Biochemist: The target is a bacterial DUF3892 domain-containing protein, and the binder is a nanobody, numbered sequentially along its chain rather than by an antibody scheme.

Target: MADVQVTCINKPHRDSKHESITHLGGTTWRWPRQDVVDSINAKTNTFYTLVDGKRANVGVVDGPNGQYLRTYADGVWNDNLLALPECSA

Starting nanobody: EVQLVESGGGLVQPGGSLRLSCAASGFTISDAGMAWFRQAPGKEREGVSGIYTSVGLAYYADSVKGRFTISSDNAKNTVYLQMNSLRPEDTAVYYCARAAEGQSYPSFKITFDYWGKGTLVTVSS

A model of the two together, with the target as the first chain:
């Protein structure tokens, strides 16, 4: 099980919400959201963000339109995924 | 100049374990996606497990989840496959492969540009 830093996301529009994130990635990897959700649920890997030196864990949230991803730290949800840049290019 | 050399195959009883190694030369594995495939006689080659070695991010075929673990030792330029709870259905030649540059998905349908010669695993009572 790896603990992997997410450094980028993809979404359709810069104003898109968490539910609309399509991909999460890093320098050498870019995974569709569902594969990240499945990996967390299967306990194959864990994921985190590091914003301003502060770690937040990526968690799975059950929404009305299906599962999506959000970050939390110290029991509090935050928007660190939405703060990440778009995955290359 | 790129070479992938698999080892660690052998004969094992059902329920047993084996650890496969894939020694890479001619490139640095920490920059690459790496994967294990297998092919049983008369069957199509199928994906087993993959890893993005820079971060240790792993993925698995459903048939091996919970039984197999992929890992890498980047200092030794080597990828491993720990196979536990082996079944007769796991009998195959196991191949190591490198994902082509720019491949980033957790998929066995992406392009793999270099392949090893394989190591035979036989699971038989």
């Amino acid at each position: 099980m790896a603990d992997v830093q997410v450094t980028c996301i993809n979404k359709p529009h810069r104003d898109s919400k968490h539910e609309s994130i399509t991909h999460l990635g890093g320098t050498t990897w870019r995974w569709p959201r569902q594969d990240v959700v499945d990996s967390i649920n299967a306990k194959t890997n864990t994921f985190y963000t590091l914003v301003d030196g502060k770690r937040a864990n990526v968690g799975v949230v059950d929404g009305p339109n299906g599962q999506y991803l959000r970050t939390y730290a110290d029991g509090v949800w935050n928007d660190n995924l939405l703060a990440l840049p778009e995955c290359s290019a | 100049e790129v070479q992938l050399v698999e080892s660690g195959g052998g004969l094992v009883q059902p329920g047993g374990s084996l650890r496969l190694s894939c020694a890479a030369s001619g490139f640095t594995i920490s920059d690459a996606g790496m994967a294990w495939f297998r092919q049983a006689p008369g069957k199509e080659r199928e994906g087993v497990s993959g890893i993005y070695t820079s971060v240790g991010l792993a993925y698995y075929a459903d048939s091996v989840k919970g039984r197999f673990t992929i890992s890498s030792d980047n200092a030794k330029n080597t990828v491993y496959l720990q196979m536990n709870s082996l079944r007769p259905e796991d009998t195959a030649v196991y191949y190591c492969a490198r994902a082509a540059e720019g491949q980033s998905y957790p998929s066995f349908k992406i392009t793999f540009d270099y392949w090893g010669k394989g190591t035979l695993v036989t699971v038989s009572s």

How does the starting design sit?

Structural biologist: Every complex here is a computed model, and every binding outcome is a prediction, not a measurement. The nanobody uses CDR2 and CDR3. In CDR2, Leu57 nestles among the target's Val4, Trp29, Trp31, Asn45 and Phe47, while Tyr52, Val55 and Tyr59 meet the target's Trp29, Val4 and Trp31, respectively. Ser54 hydrogen-bonds to the target's Thr28, and the Ala58 backbone to its Asn45. Framework Tyr60 rests against the target's Thr44.

In CDR3, Ser104 makes a backbone-to-backbone hydrogen bond with the target's Arg30. Tyr105 lies against the target's His23, Arg30 and Pro32, and Pro106 against its Trp31 and Asp35.

Biochemist: What does methionine in place of Tyr52 do?

Structural biologist: This mutant is predicted to bind better and becomes the working design. Tyrosine touched the target's Trp29, whereas methionine reaches Trp31 too. In these surroundings, a flexible, nonpolar chain may settle more easily against both rings. The neighbours adjust: Val55 shifts from the target's Val4 to Trp29, Tyr59 leaves Trp31, and Ser104 lies less closely against Arg30.

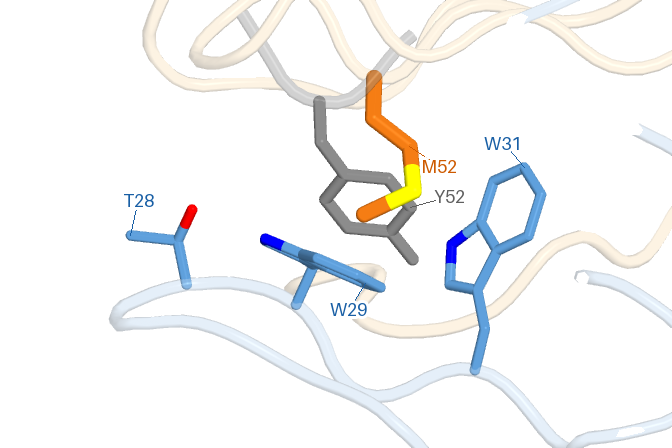
Methionine in place of Tyr52 is shown near the target's Thr28, Trp29 and Trp31, with the old side chain gray, the new one orange and the target blue. Here and below, any dashes link polar atoms that lie close in one sampled model; some don't hold up in repeat predictions, and the text doesn't count them.

Biochemist: And methionine in place of Leu57?

Structural biologist: It is predicted to bind far worse, so leucine stays. Methionine keeps the target's Val4, Trp29, Trp31 and Phe47 but misses Asn45, and Ser104 loses its backbone bond to Arg30. Both side chains are hydrophobic, which suggests that leucine's branched shape matters as well.

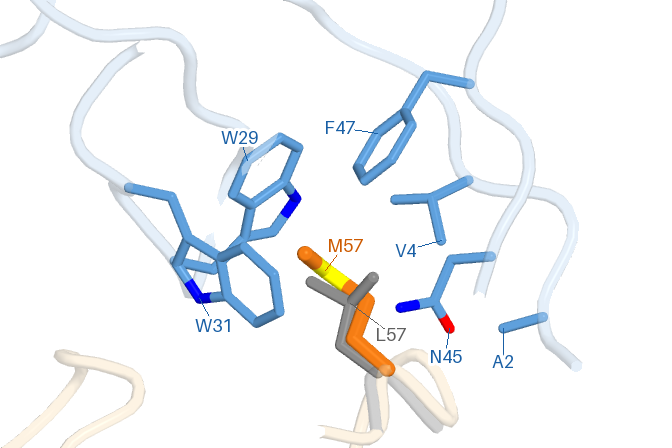
Methionine in place of Leu57 is shown among the target's Val4, Trp29, Trp31, Asn45 and Phe47.

Biochemist: What about tyrosine in place of Met52, aspartate in place of both Ser54 and Ser104, and lysine in place of Pro106?

Structural biologist: The combination is predicted to bind worse and is set aside. Tyr52 meets the target's Thr28 and both tryptophans, hydrogen-bonding to Trp31. Asp54 hydrogen-bonds to Thr28, which serine only grazed in the working design. Asp104 trades the backbone bond with the target's Arg30 for a salt bridge. Lys106 loses proline's contact with Trp31 and hardly reaches Asp35. The losses may outweigh the new bonds, but no single change can be blamed.

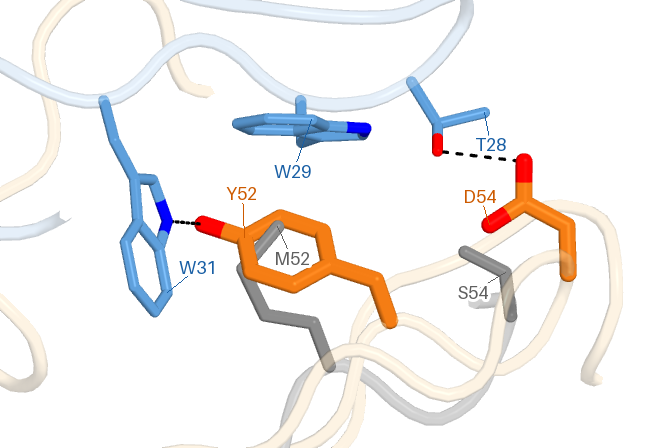
Tyrosine in place of Met52 and aspartate in place of Ser54 are shown with the target's Thr28, Trp29 and Trp31.

Biochemist: How does arginine in place of Gly56 fare?

Structural biologist: Predicted binding is far worse, and glycine is kept. Either residue only brushes the target's Ala2 and Asn45, so the contacts don't explain it. CDR2 may need a backbone shape that glycine adopts more easily.

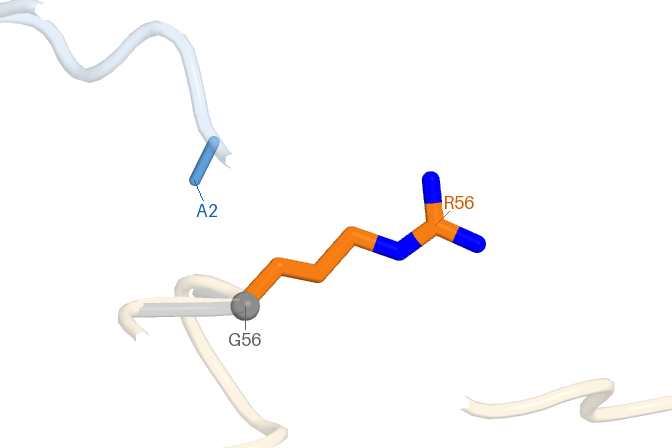
Arginine in place of Gly56 is shown near the target's Ala2.

Biochemist: Suppose we have lysine in place of Leu57?

Structural biologist: That is predicted to bind far worse, and the complex has no reliable modelled arrangement. Leucine, which stays, is surrounded by the target's Val4, Trp29, Trp31 and Phe47. Burying a charge among those nonpolar groups would probably be costly.

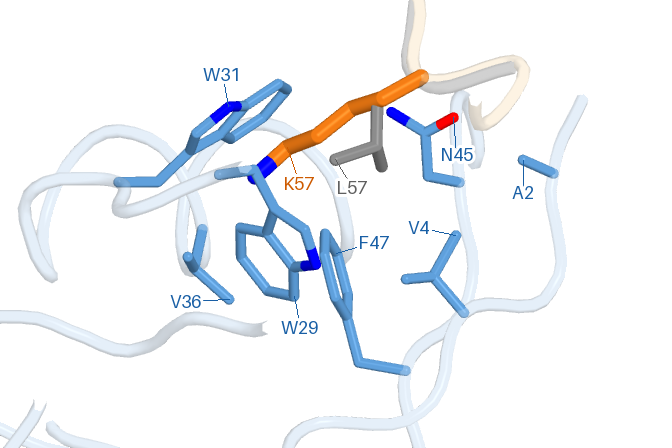
Lysine in place of Leu57 is overlaid on the working design's pose, among the target's Val4, Trp29, Trp31 and Phe47.

Biochemist: And serine in place of Leu57?

Structural biologist: It too is predicted to bind far worse and is dropped. Its placement is too uncertain to describe contacts, but a small polar side chain would presumably leave leucine's hydrophobic pocket largely empty.

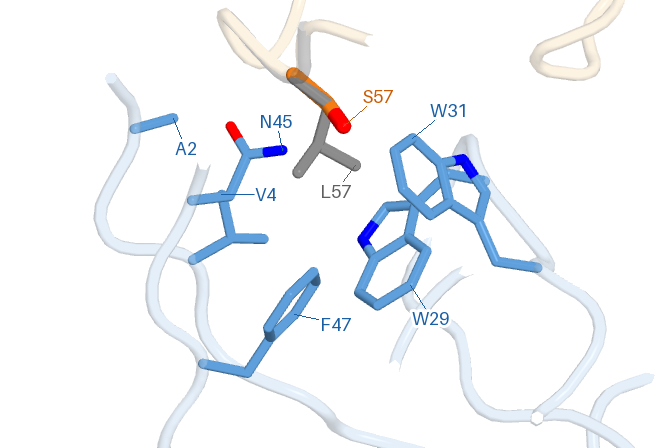
Serine in place of Leu57 is overlaid on the working design's pose, near the target's Val4, Trp29, Trp31 and Phe47.

Biochemist: What happens with lysine in place of Ser104?

Structural biologist: The mutant is predicted to bind better, so Lys104 joins Met52 in the working design. Lysine retains serine's backbone bond with the target's Arg30, stretches along Thr28 and Trp29, and hydrogen-bonds to the Thr27 backbone. That reach seems to outweigh having its positive charge near Arg30.

Elsewhere, Val55 regains the target's Val4, and Tyr59 and Tyr105 meet its Trp31. Met52 loses Trp31, Leu57 loses Asn45, and Pro106 loses Asp35.

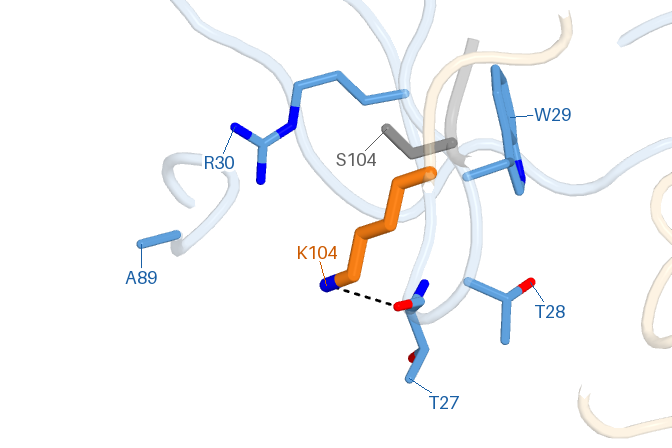
Lysine in place of Ser104 is shown with the target's Thr27, Thr28, Trp29 and Arg30.

Biochemist: What about asparagine in place of Pro106?

Structural biologist: This one is predicted to bind far worse, so proline remains. Proline lay against the target's Trp31, with a backbone hydrogen bond to it. Asparagine keeps the contact but bonds to Asp35 instead. Meanwhile, Tyr105 shifts toward the target's Arg30, losing Trp31, Pro32 and its own bond to Asp35. Proline's rigidity probably helps hold this stretch of CDR3 in position.

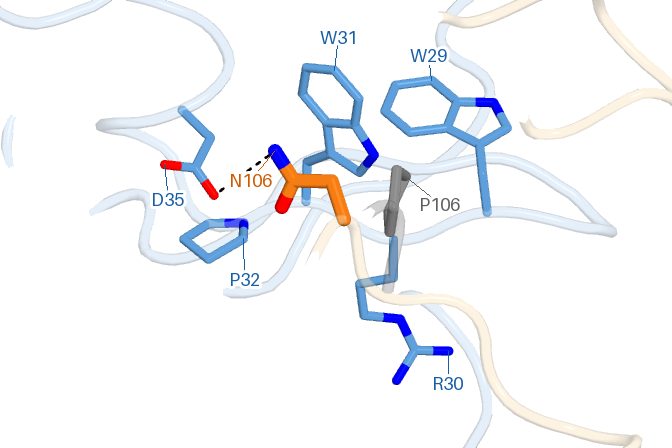
Asparagine in place of Pro106 is shown near the target's Trp31, Pro32 and Asp35.

Biochemist: Take phenylalanine in place of Ser54, valine in place of Leu57, isoleucine in place of Ala58 and lysine in place of Tyr105.

Structural biologist: Together they are predicted to bind far worse, with no dependable pose, and none is kept. Phenylalanine cannot make serine's side-chain bond to the target's Thr28, valine is shorter than leucine, and lysine lacks the ring that lay against Trp31 and Pro32. Isoleucine adds bulk where the backbone bonded to Asn45. Any of these could contribute.

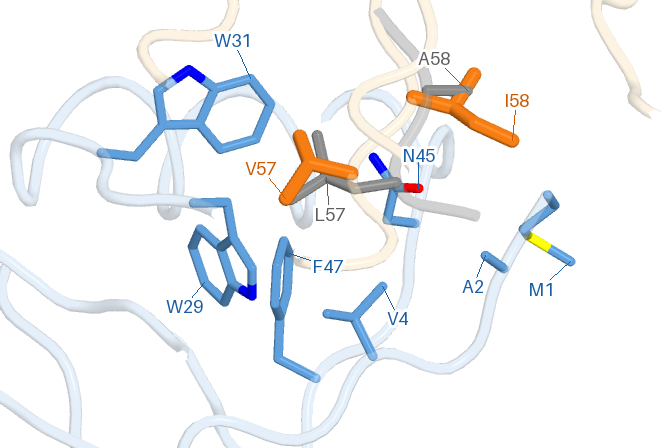
Valine in place of Leu57 and isoleucine in place of Ala58 are overlaid on the working design's pose, near the target's Val4, Trp29, Trp31, Asn45 and Phe47.

Biochemist: And threonine in place of both Val55 and Tyr105, histidine in place of Leu57, and arginine in place of Ala58?

Structural biologist: The prediction is far worse binding, again without a trustworthy pose, so the working design stands. Val55 and Leu57 covered the target's Val4 and Trp29, and more polar replacements may suit that surface poorly. The contacts of Ala58 and Tyr105 are also at stake, so the cause can't be isolated.

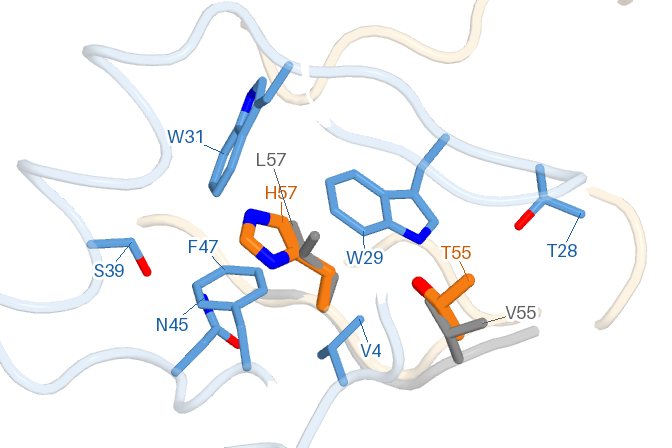
Histidine in place of Leu57 and threonine in place of Val55 are overlaid on the working design's pose, near the target's Val4, Trp29, Trp31 and Phe47.

Biochemist: What does tyrosine in place of Met52 do on its own?

Structural biologist: It is predicted to bind far worse, so methionine stays. Methionine rested against the target's Trp29, but this tyrosine only skims Thr28, Trp29 and Trp31. Val55 loses Trp29, and Tyr105 loses Trp31 and its bond to Asp35, although Leu57 and Pro106 gain contacts. The ring appears to seat poorly with these neighbours.

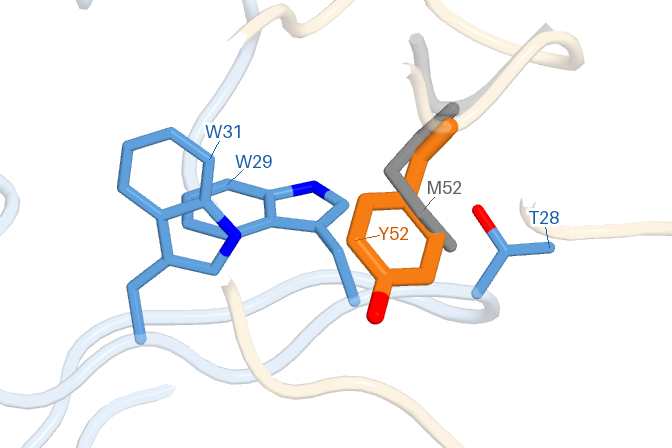
Tyrosine in place of Met52 is shown beside the target's Thr28, Trp29 and Trp31.

Biochemist: How about alanine in place of Met52, aspartate in place of Ser54, serine in place of Lys109 and glutamate in place of Thr111?

Structural biologist: That mutant is predicted to bind worse and isn't carried forward. Alanine gives up methionine's contact with the target's Trp29, while Asp54 keeps the bond to Thr28 and lies closer against it. CDR3 positions 109 and 111 have no lasting target contact before or after. Lys104 also loses its hold on the target's Thr27, Thr28 and Trp29. Uncovering Trp29 is a plausible cause, though the changes can't be separated.

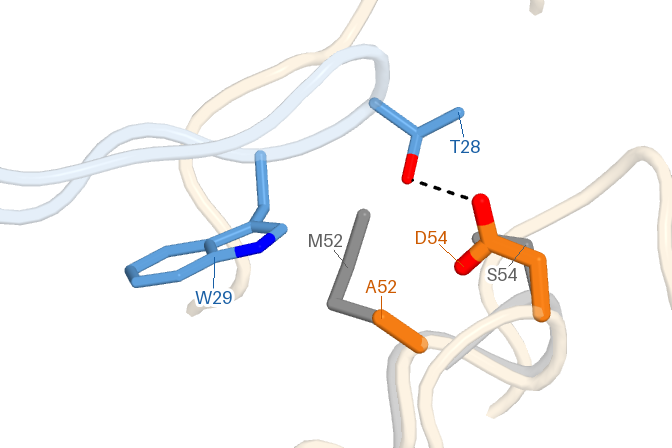
Aspartate in place of Ser54 and alanine in place of Met52 are shown near the target's Thr28 and Trp29.

Biochemist: And isoleucine in place of Tyr105?

Structural biologist: Binding is predicted to be far worse, and tyrosine is retained. It lay against the target's Trp31 and Pro32 and hydrogen-bonded to Asp35, whereas isoleucine merely grazes Arg30. Met52 also loses the target's Trp29. In this design, a branched side chain with no hydroxyl may fit poorly and unsettle the wider interface.

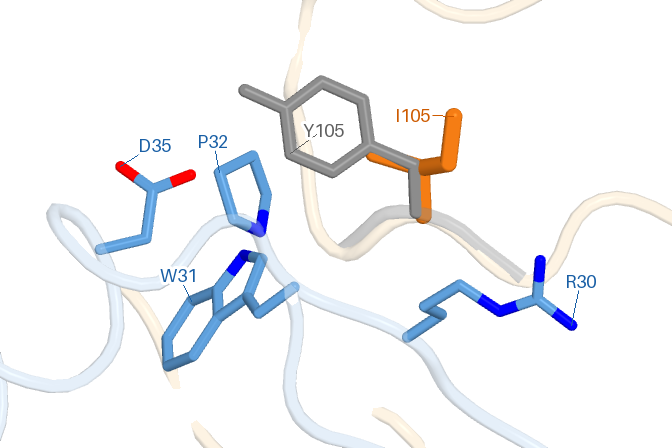
Isoleucine in place of Tyr105 is shown with the target's Arg30, Trp31, Pro32 and Asp35.

Biochemist: What about glycine in place of the nanobody's Asp31, tyrosine in place of Met52, aspartate in place of Ser54 and proline in place of Ala100?

Structural biologist: This mutant is predicted to bind better, and all these changes enter the working design. Where methionine met only the target's Trp29, Tyr52 lies against Thr28, Trp29 and Trp31 and hydrogen-bonds to Trp31. Asp54 keeps the bond to Thr28 and adds close contact. Gly31, in CDR1, brushes the target's Thr28, which aspartate didn't steadily reach. Position 100, in CDR3, stays off the target.

Leu57 regains the target's Asn45, and Lys104 and Tyr105 settle against Arg30, while Val55 leaves Trp29 and Tyr105 leaves Trp31. Tyrosine alone was unfavorable, so its partners may reshape the loops to accommodate it. The credit belongs to the set.

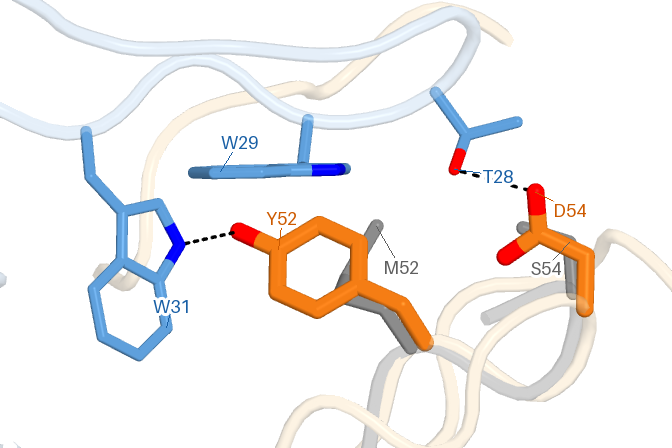
Tyrosine in place of Met52 and aspartate in place of Ser54 are shown beside the target's Thr28, Trp29 and Trp31.

Biochemist: Consider glutamine in place of Tyr52, aspartate in place of Val55, valine in place of Leu57 and leucine in place of Gln103.

Structural biologist: It is predicted to bind far worse, with no convincing pose, and is discarded. The changes remove the ring against the target's tryptophans, put a charge where valine met Val4, and shorten the side chain in the pocket. Gln103, in CDR3, only brushed the target's Thr28. Lost hydrophobic contact seems likely, but no change is isolated.

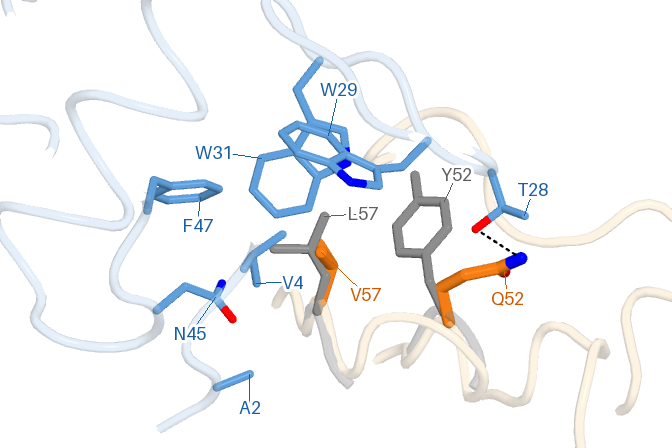
Valine in place of Leu57 and glutamine in place of Tyr52 are overlaid on the working design's pose, near the target's Val4, Thr28, Trp29, Trp31 and Phe47.

Biochemist: And serine in place of Tyr105?

Structural biologist: It is predicted to bind about the same, and the working design keeps tyrosine. Here tyrosine touches the target's His23, Arg30 and Pro32 and hydrogen-bonds to Arg30. Serine hardly reaches Arg30, and Lys104 loses its bond to Thr27. The contacts don't explain why this costs so little. Isoleucine came in a different background, so either the side chain or its context could account for the contrast.

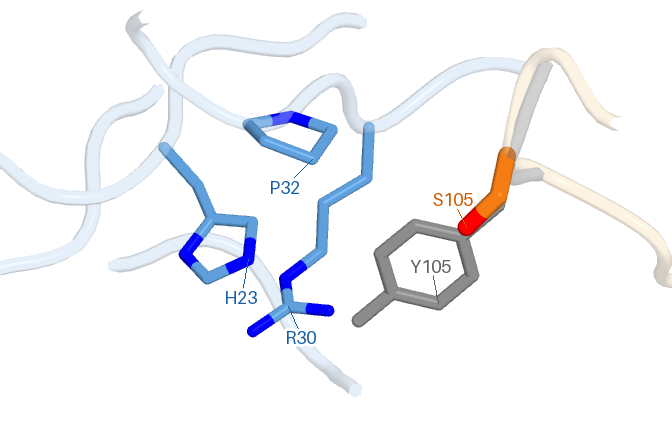
Serine in place of Tyr105 is shown near the target's His23, Arg30 and Pro32.

Biochemist: Which design is best overall?

Structural biologist: The one with Gly31, Asp54, Pro100 and Lys104, and with the original Tyr52 restored. It is predicted to bind far better than the start, and its modelled interface is confident.

Final nanobody: EVQLVESGGGLVQPGGSLRLSCAASGFTISGAGMAWFRQAPGKEREGVSGIYTDVGLAYYADSVKGRFTISSDNAKNTVYLQMNSLRPEDTAVYYCARAPEGQKYPSFKITFDYWGKGTLVTVSS

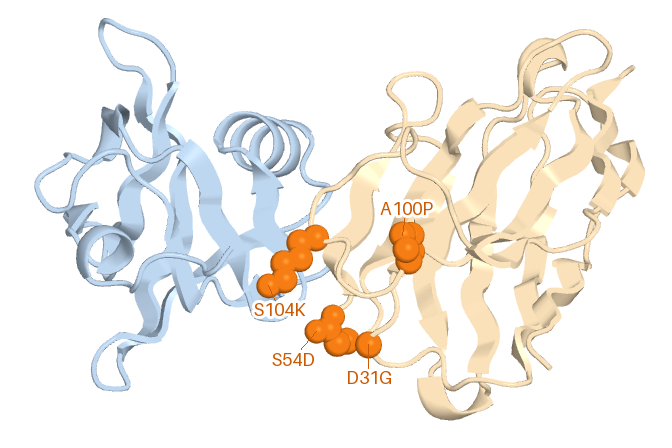
The whole final complex is shown with the target pale blue, the nanobody pale orange and the side chains that differ from the start as orange spheres.

Biochemist: So what does this target want from a binder?

Structural biologist: The predictions favor hydrophobic cover for the target's Val4, Trp29, Trp31 and Phe47, above all from Leu57, supported by Val55. Position 52 favors a large side chain against the tryptophans: methionine in the earlier designs, or tyrosine when accompanied by Gly31, Asp54 and Pro100. Serine or aspartate at 54 supplies a hydrogen bond to the target's Thr28.

In CDR3, they favor Lys104, which reaches along the target's Thr27 to Arg30 while keeping its backbone bond, and Pro106 against Trp31. Position 105 accepts tyrosine or, in the final background, serine.

They argue against replacing Leu57, even with methionine, and against arginine at 56, isoleucine at 105 and asparagine at 106. They also caution against judging a change by a new hydrogen bond or salt bridge alone, since its predicted value depends on what the neighbouring residues gain or lose.